The target is the transcriptional repressor NrdR from Treponema denticola.

Target sequence: MRCPHCGNCDDKVMESRTLAQGDCIRRRRECLACGYRFTSYEHIEEKPFMVIKKDGRREPFDRKKLEKGIERALEKRPVSLNSIENIVTEIEDQAVLNSGLNKEIETTVLGEMVLSHLYSIDKVAYIRFASVYKQFSNLDEFVNEVKKVRK

Starting minibinder sequence: GLLDELIDAMSEALEGPDPEAAVERIKEIRDEVEDKDVKEQINIFLDNFEVYMKYKDKKKYKKKKRAMRNFAKVVIFVLQKADQ

Co-folded model of the target and the binder:
């Protein structure tokens, strides 16, 4: 790591300490060139993948926002909280894989993942989510979705 | 069935050639519905549709979108009740 005193990149670790229940490692370092002692912190990279909204804006993926959207669609439906938790985790894992090297996913792709899971679990929740998420531009789109779940 | 008739009538009101006949049919269907929540959603649709019919400019498009959202709510409530 680059020494803040002399700029040399050769150092030795004098001590390592685990912090934040393992989420961070604090290391005490000594520059091999000038002997200056400094502290560094290591974190697991927590760059969430980005969600690209329909208007082109980018926001970090928010698991709680996804969870609340699914909970709202399943309100008063016979689906357990454990099932909801599992669906949210599966969608998050799918979204990570789908975000690729750019760490980006379009909100439309994420929404289709949610719809696919809801379709298999509860047809009413599927229609609720679709009606809000798709913002149907014409009646035929919505009517076709309703016909799809009734068959 | 009742849901199909309601979908057809609300679609005819919004996009069909005789919206006034469609409104009367929606009212007949509403009067046959037992569920209070479904009736209330049908009434909200009818109120928003009446407002939509009064406008003749850009606001007419916005009022149509509102009526379409209420259409979706009516369908969702009927589907929920059928599932019980």
């Amino acid at each position: 790591m680059r020494c803040p005193h002399c700029g040399n990149c050769d150092d030795k670790v004098m001590e390592s300490r685990t912090l934040a229940q393992g989420d961070c490692i604090r290391r005490r370092r000594e520059c091999l060139a000038c002997g200056y002692r400094f502290t560094s912190y290591e974190h697991i990279e927590e760059k969430p993948f980005m969600v690209i909204k329909k208007d082109g804006r980018r926001e970090p993926f928010d698991r709680k926002k996804l969870e609340k959207g699914i909970e709202r669609a399943l309100e008063k439906r016979p689906v357990s909280l454990n099932s909801i938790e599992n669906i949210v985790t599966e969608i998050e894992d799918q979204a990570v894989l789908n975000s690729g090297l750019n760490k980006e996913i379009e909100t439309t792709v994420l929404g289709e993942m949610v719809l696919s899971h809801l379709y298999s679990i509860d047809k009413v929740a599927y229609i609720r989510f679709a009606s809000v998420y798709k913002q149907f531009s014409n009646l035929d789109e919505f009517v076709n979705e309703v016909k799809k779940v009734r068959k | 069935g009742l849901l199909d008739e309601l979908i057809d009538a609300m679609s005819e009101a919004l996009e069909g050639p005789d919206p006034e006949a469609a409104v009367e049919r929606i009212k007949e269907i509403r009067d046959e519905v037992e569920d209070k929540d479904v009736k209330e959603q049908i009434n909200i649709f009818l109120d928003n549709f009446e407002v939509y019919m009064k406008y003749k400019d850009k606001k007419k498009y916005k009022k149509k979108k509102r009526a379409m959202r209420n259409f979706a709510k009516v369908v969702i409530f009927v589907l929920q009740k059928a599932d019980q």

Every structure here, and every verdict on whether a mutation strengthens, weakens or preserves binding, is computed rather than measured.

## Mutant 1: I7→G

Is binding to the target preserved, improved, or reduced following I7→G?

Prediction: Reduced, relative to the parent (the best design so far, here the starting sequence). I7, in binder helix 1, rests against target V143. Glycine removes that side chain, and the mutant cannot be placed reliably on the target. Both the lost hydrophobic contact and glycine's tendency to loosen helices may contribute.

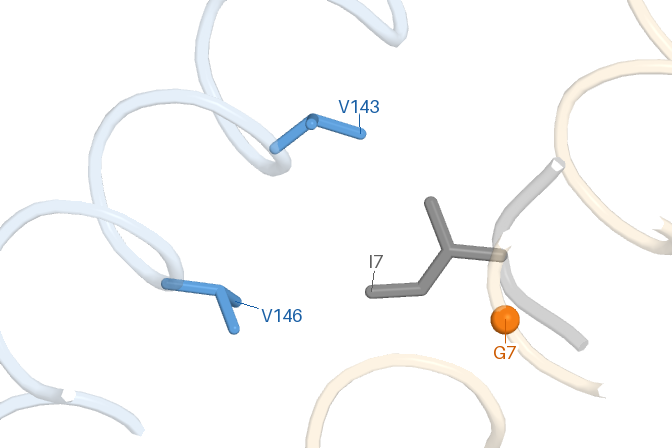
I7→G near target V143 and V146, with the mutant laid onto the parent's pose, the old side chain in gray, the new residue in orange and target residues in blue. Throughout, dashed lines are the polar contacts of just the one model drawn; the discussion ignores those that don't recur across predictions.

## Mutant 2: Q80→K

Would swapping the parent for the Q80→K mutant improve binding?

Prediction: No, a setback. In binder helix 4, Q80 lies against target V124 and hydrogen-bonds to target R128. With lysine, no dependable model of the complex emerges. A positive charge is plausibly unwelcome so close to the target's R77 and R128.

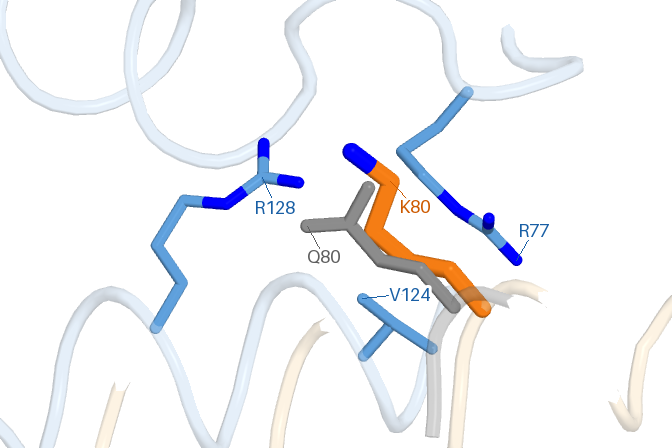
Q80→K with target R77, V124 and R128.

## Mutant 3: E15→A

Compared with the parent, does the E15→A mutant have improved binding?

Prediction: Yes, binding improves greatly. E15, in binder helix 1, contacts target L139, whereas alanine sits against target D140 and V143. The small, neutral side chain probably fits more closely and avoids bringing an acid near D140.

Contacts also shift further along the helix. Binder I7 moves from target V143 to R150, which loses its contact with binder L3 but gains a salt bridge with D8 and a backbone hydrogen bond from D4. This mutant becomes the parent.

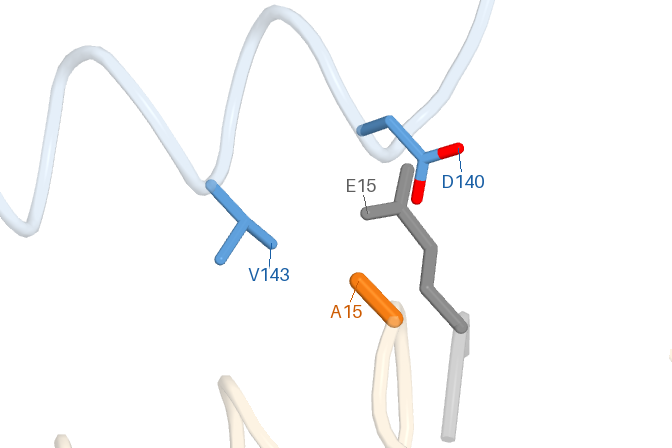
E15→A with target D140 and V143, the old binder laid onto the new pose.

## Mutant 4: M68→L and D83→Q

Good or bad for binding: M68→L together with D83→Q?

Prediction: Bad. Both positions are in binder helix 4. M68 reaches target N138 and L139, while the shorter, branched leucine keeps only L139. D83 forms a salt bridge with target R77, which neutral glutamine replaces with a hydrogen bond. Either loss could matter, and this mutant cannot separate them.

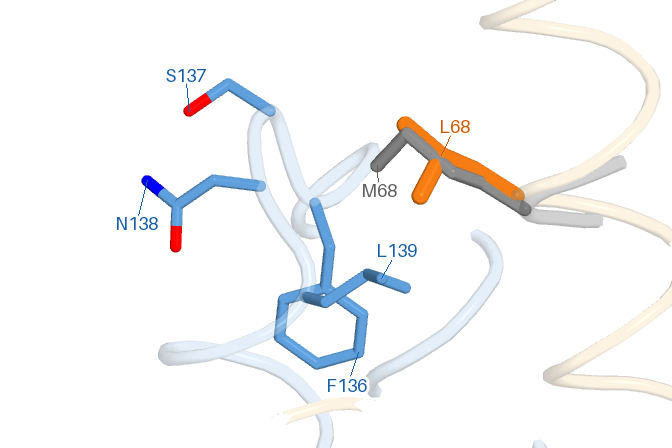
M68→L with target F136, S137, N138 and L139.

## Mutant 5: D4→E

Would D4→E make the binder hold the target any differently from the parent?

Prediction: No, essentially no differently. In binder helix 1, glutamate retains the backbone hydrogen bond to target R150 but loses aspartate's salt bridge. That bridge may be dispensable while the negative charge remains and binder D8 also pairs with R150. The parent keeps D4.

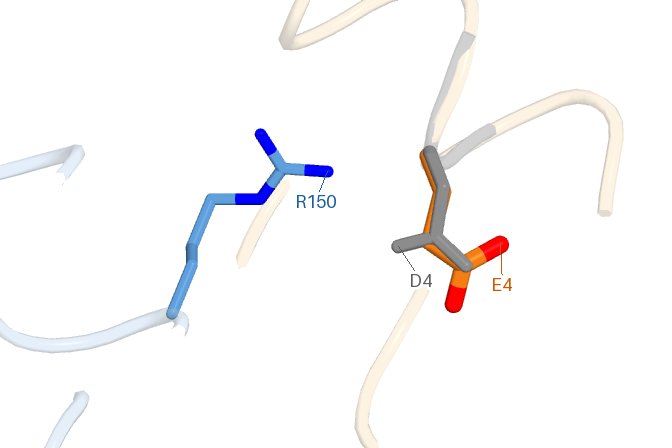
D4→E with target R150.

## Mutant 6: L14→F

Up, down, or flat: binding after L14→F?

Prediction: Down. L14, in binder helix 1, touches both L139 and V143 on the target. Phenylalanine keeps only L139, and the neighbouring binder residue A15 loses its contacts with target D140 and V143. Although still hydrophobic, the larger ring seems to prop this end of the helix away from the surface.

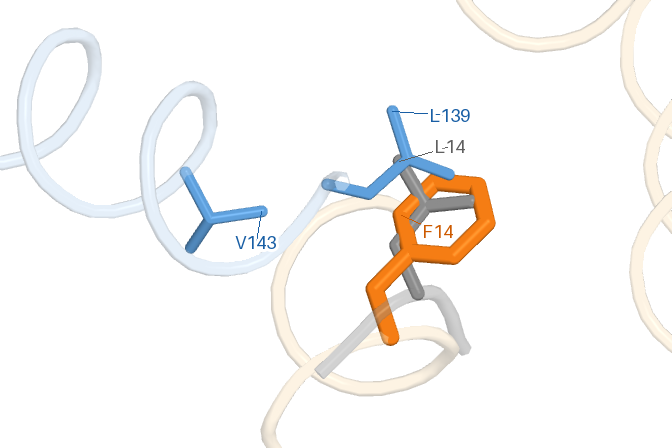
L14→F with target L139 and V143.

## Mutant 7: L79→Y

Is binding preserved, improved, or reduced following L79→Y?

Prediction: Reduced. L79, in binder helix 4, leans on target R150. Tyrosine keeps that contact, reaches target K123, V124, I127 and V149, and hydrogen-bonds to the V149 backbone. Binder Q80 also gains contact with V124. These additions do not explain the decline, and they show that a more extensive interface need not be a better one.

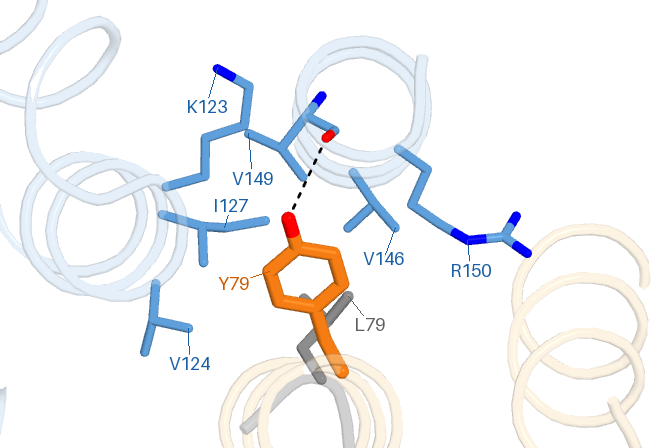
L79→Y with target K123, V124, I127, V146, V149 and R150.

## Mutant 8: I7→R

Would replacing the parent with the I7→R mutant improve binding?

Prediction: No, a major setback. In this parent, I7 of binder helix 1 lies along target R150. Arginine would set one positive charge beside another, and the mutant finds no convincing pose. Repulsion is a likely cause. Together with the glycine result, this suggests that position 7 needs a substantial nonpolar side chain.

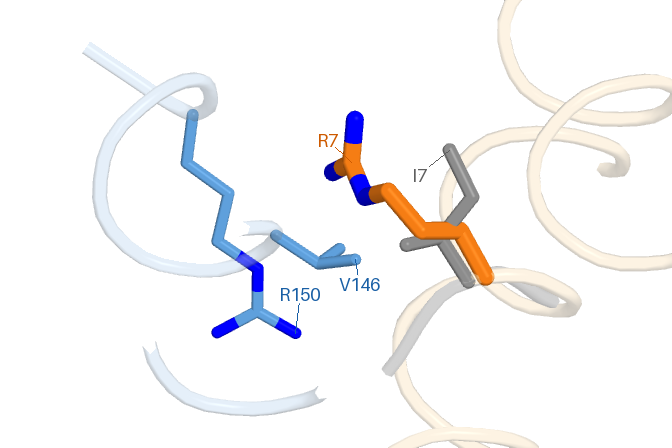
I7→R with target V146 and R150.

## Mutant 9: S11→N and A15→L

Compared with the parent, does the mutant carrying S11→N and A15→L bind better?

Prediction: No, binding declines sharply. In binder helix 1, S11 only grazes target V143 and V146, while A15 fits against target D140 and V143. With both enlarged, the binder's placement becomes uncertain. Leucine may crowd the space that alanine occupies, but asparagine could also be responsible.

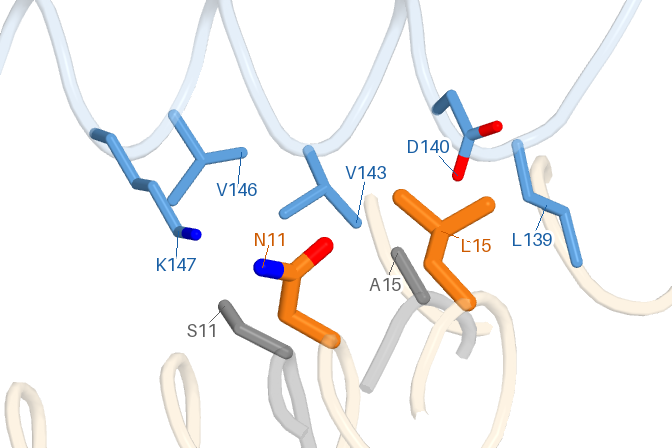
S11→N and A15→L with target L139, D140, V143, V146 and K147, the mutant laid onto the parent's pose.

## Mutant 10: S11→E and Q80→A

Good or bad for binding: S11→E together with Q80→A?

Prediction: Good. Where serine in binder helix 1 hardly reaches the target, glutamate extends along target V143 and K147 and forms a salt bridge with R150. Its length and charge appear to suit this basic patch. In binder helix 4, alanine gives up Q80's hydrogen bond to target R128 and makes only glancing contact.

The new E11 contacts offer a plausible explanation, but neither mutation is tested alone. Both carry forward into the new parent.

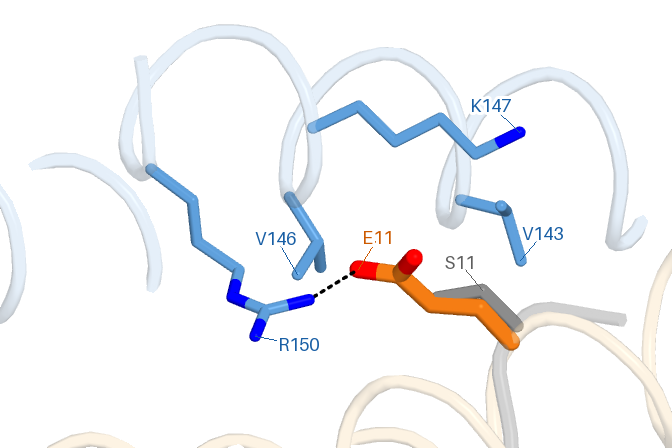
S11→E with target V143, V146, K147 and R150.

## Mutant 11: E11→W and A15→D

Would a mutant with E11→W and A15→D bind any differently from the parent?

Prediction: Yes, far more weakly. No trustworthy pose results from these changes to binder helix 1. Tryptophan cannot reproduce E11's salt bridge to target R150, and it adds bulk near V143 and K147. Aspartate puts a negative charge where A15 meets target D140. Either could disrupt the fit.

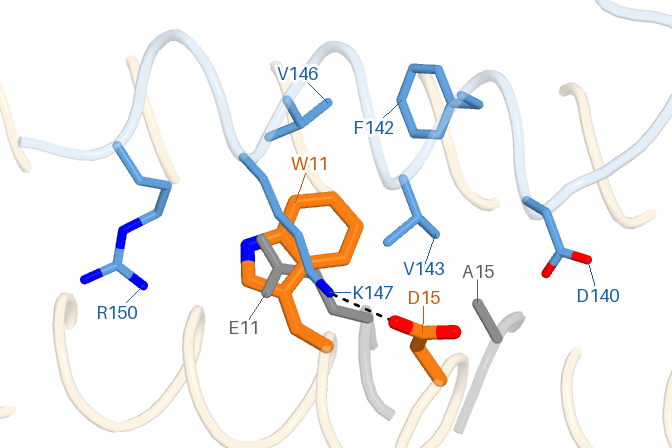
E11→W and A15→D with target D140, F142, V143, V146, K147 and R150.

## Mutant 12: E11→A and V75→L

Up, down, or flat: binding after E11→A and V75→L?

Prediction: Down, by a wide margin. Alanine in binder helix 1 loses the salt bridge to target R150 and merely brushes V143 and K147. In binder helix 4, V75 contacts target F142 and V146, but leucine retains only F142. Binder A80 gains contact with target V124, which apparently cannot offset the combined losses on both helices.

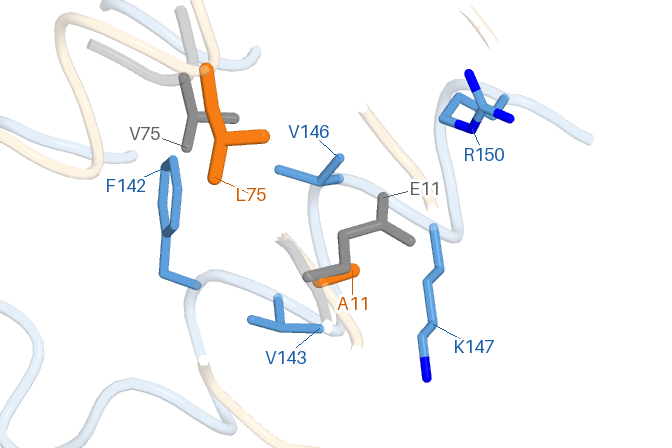
E11→A and V75→L with target F142, V143, V146, K147 and R150.

## Mutant 13: E11→D and K65→I

Is binding preserved, improved, or reduced following E11→D and K65→I?

Prediction: Greatly reduced. The mutant has no well-defined position on the target. Aspartate keeps the charge of E11 in binder helix 1, but may be too short to cover target V143 and K147 while reaching R150. K65, in binder helix 4, only skims target Q135 and F136, though its replacement could still share the blame.

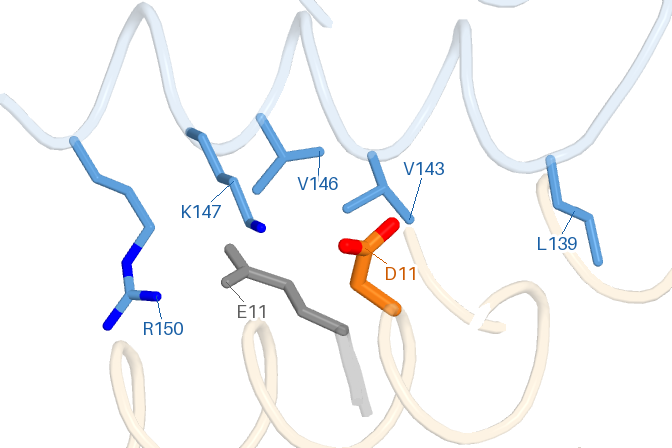
E11→D with target L139, V143, V146, K147 and R150, the mutant laid onto the parent's pose.

## Mutant 14: A15→Y and Y52→Q

Would trading the parent for the mutant with A15→Y and Y52→Q improve binding?

Prediction: No, a large setback. Tyrosine at binder position 15 contacts target L139 instead of D140 and V143. In binder helix 3, glutamine loses Y52's contact with L139.

Binder helix 1 also rearranges. I7 returns to target V143, L3 regains target R150, and the D4 backbone hydrogen bond and D8 salt bridge to R150 disappear. Binder E11 ends up near the like-charged target D140. Much of this resembles the starting design, suggesting that bulk at position 15 displaces the helix, although the two mutations' effects cannot be separated.

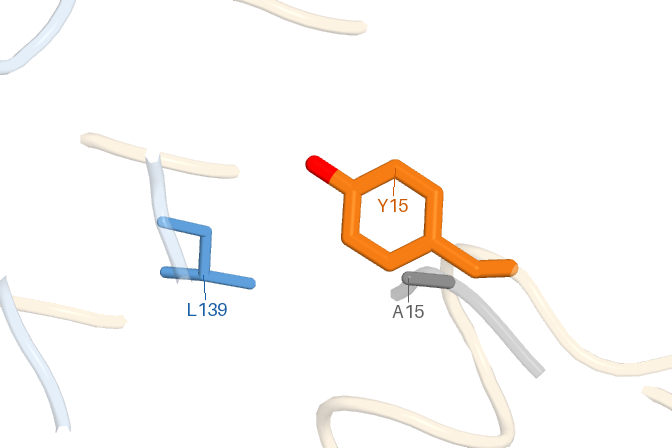
A15→Y with target L139, the old binder laid onto the new pose.

## Mutant 15: A80→V

Compared with the parent, does the A80→V mutant have improved binding?

Prediction: No, binding declines. At this position in binder helix 4, alanine and valine both make only marginal contact with target R77, V124 and R128, so the contacts leave the result unexplained. Valine's lower preference for helices is one possibility.

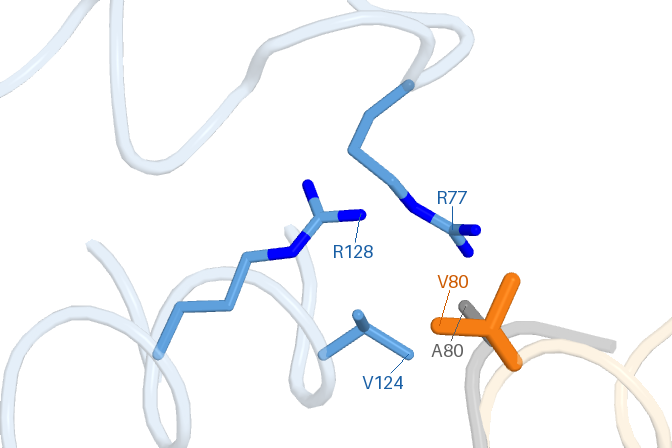
A80→V with target R77, V124 and R128.

## Mutant 16: L14→F

Good or bad for binding: L14→F, now that the parent carries E11 and A80?

Prediction: Very bad. As before, phenylalanine in binder helix 1 keeps target L139 but loses V143, and binder A15 parts from target D140 and V143. The ring appears to fit no better in the newer parent.

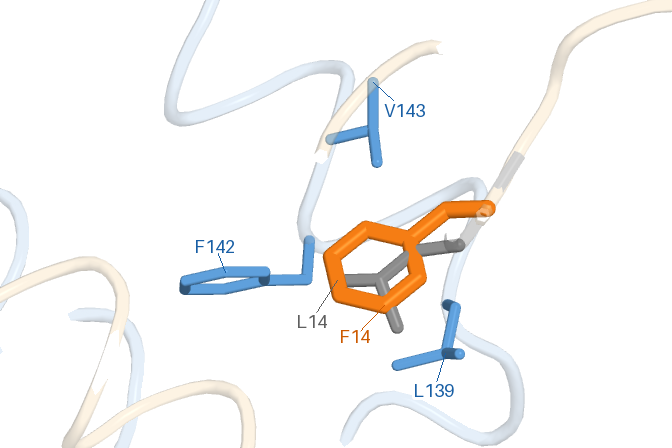
L14→F with target L139, F142 and V143.

## Mutant 17: A72→M

Would the A72→M mutant bind the target any differently from the parent?

Prediction: Yes, more strongly. A72, in binder helix 4, touches target F142. Methionine preserves that contact and extends to target F136. Its flexible, nonpolar side chain probably fills space beside the two aromatic rings that alanine leaves empty. This mutant becomes the parent.

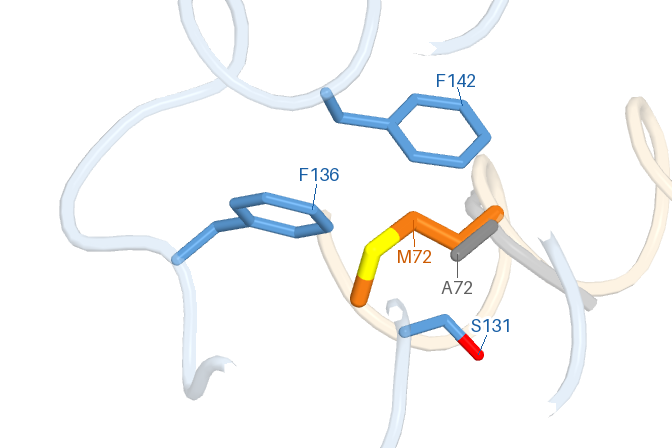
A72→M with target S131, F136 and F142.

## Mutant 18: D8→Y and D83→W

Up, down, or flat: binding after D8→Y and D83→W?

Prediction: Down. In binder helix 1, tyrosine replaces D8's salt bridge to target R150 with a faint contact, and binder D4 loses its bridge too. In helix 4, tryptophan gives up D83's salt bridge to target R77, removes a like charge near target D122, and lies across target K123, V124, V149 and R150. Binder E11 adds packing against V146 and R150. For the pair of mutations, the lost salt bridges seem to outweigh these gains.

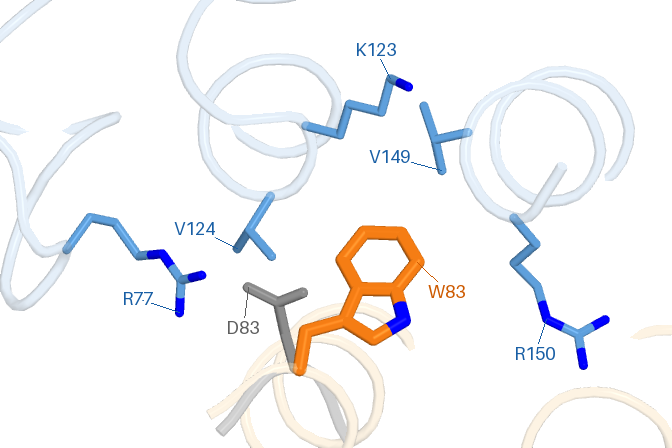
D83→W with target R77, K123, V124, V149 and R150.

## What the target wants from a binder

The best design overall is mutant 17, which carries S11→E, E15→A, A72→M and Q80→A and is predicted to bind far better than the start.

Final sequence: GLLDELIDAMEEALAGPDPEAAVERIKEIRDEVEDKDVKEQINIFLDNFEVYMKYKDKKKYKKKKRAMRNFMKVVIFVLAKADQ

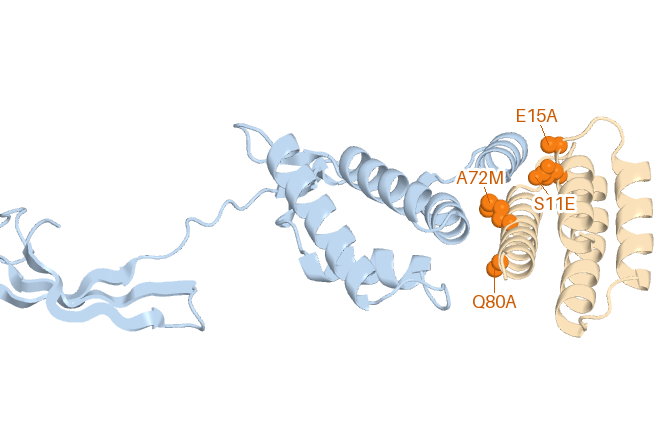
The whole final complex, with the target in pale blue, the binder in pale orange and the side chains that differ from the start as orange spheres.

The predictions favor closely fitted nonpolar side chains over the target's F136, L139, F142, V143 and V146. Binder L14, Y52, M68 and F71 gather around L139, while binder M72, V75 and I76 cover F142, and V75 and L79 meet V146. Size preferences are local: single mutations support a small alanine at binder position 15, a longer methionine at 72, leucine at 14 and 79, and isoleucine at 7.

Around this patch, the predictions favor acidic side chains facing the target's arginines. Binder D4, D8 and E11 pair with R150, and binder D83 pairs with R77. Position 4 accepts either acid, while the evidence for 8, 11 and 83 comes only from double mutants.

They disfavor positive charge at binder positions 7 and 80, glycine at 7, valine at 80, and the aromatic replacements tried at 14 and 79. Large or acidic residues at 15 are also best avoided, since helix 1 appears to need a close approach to target D140 and V143.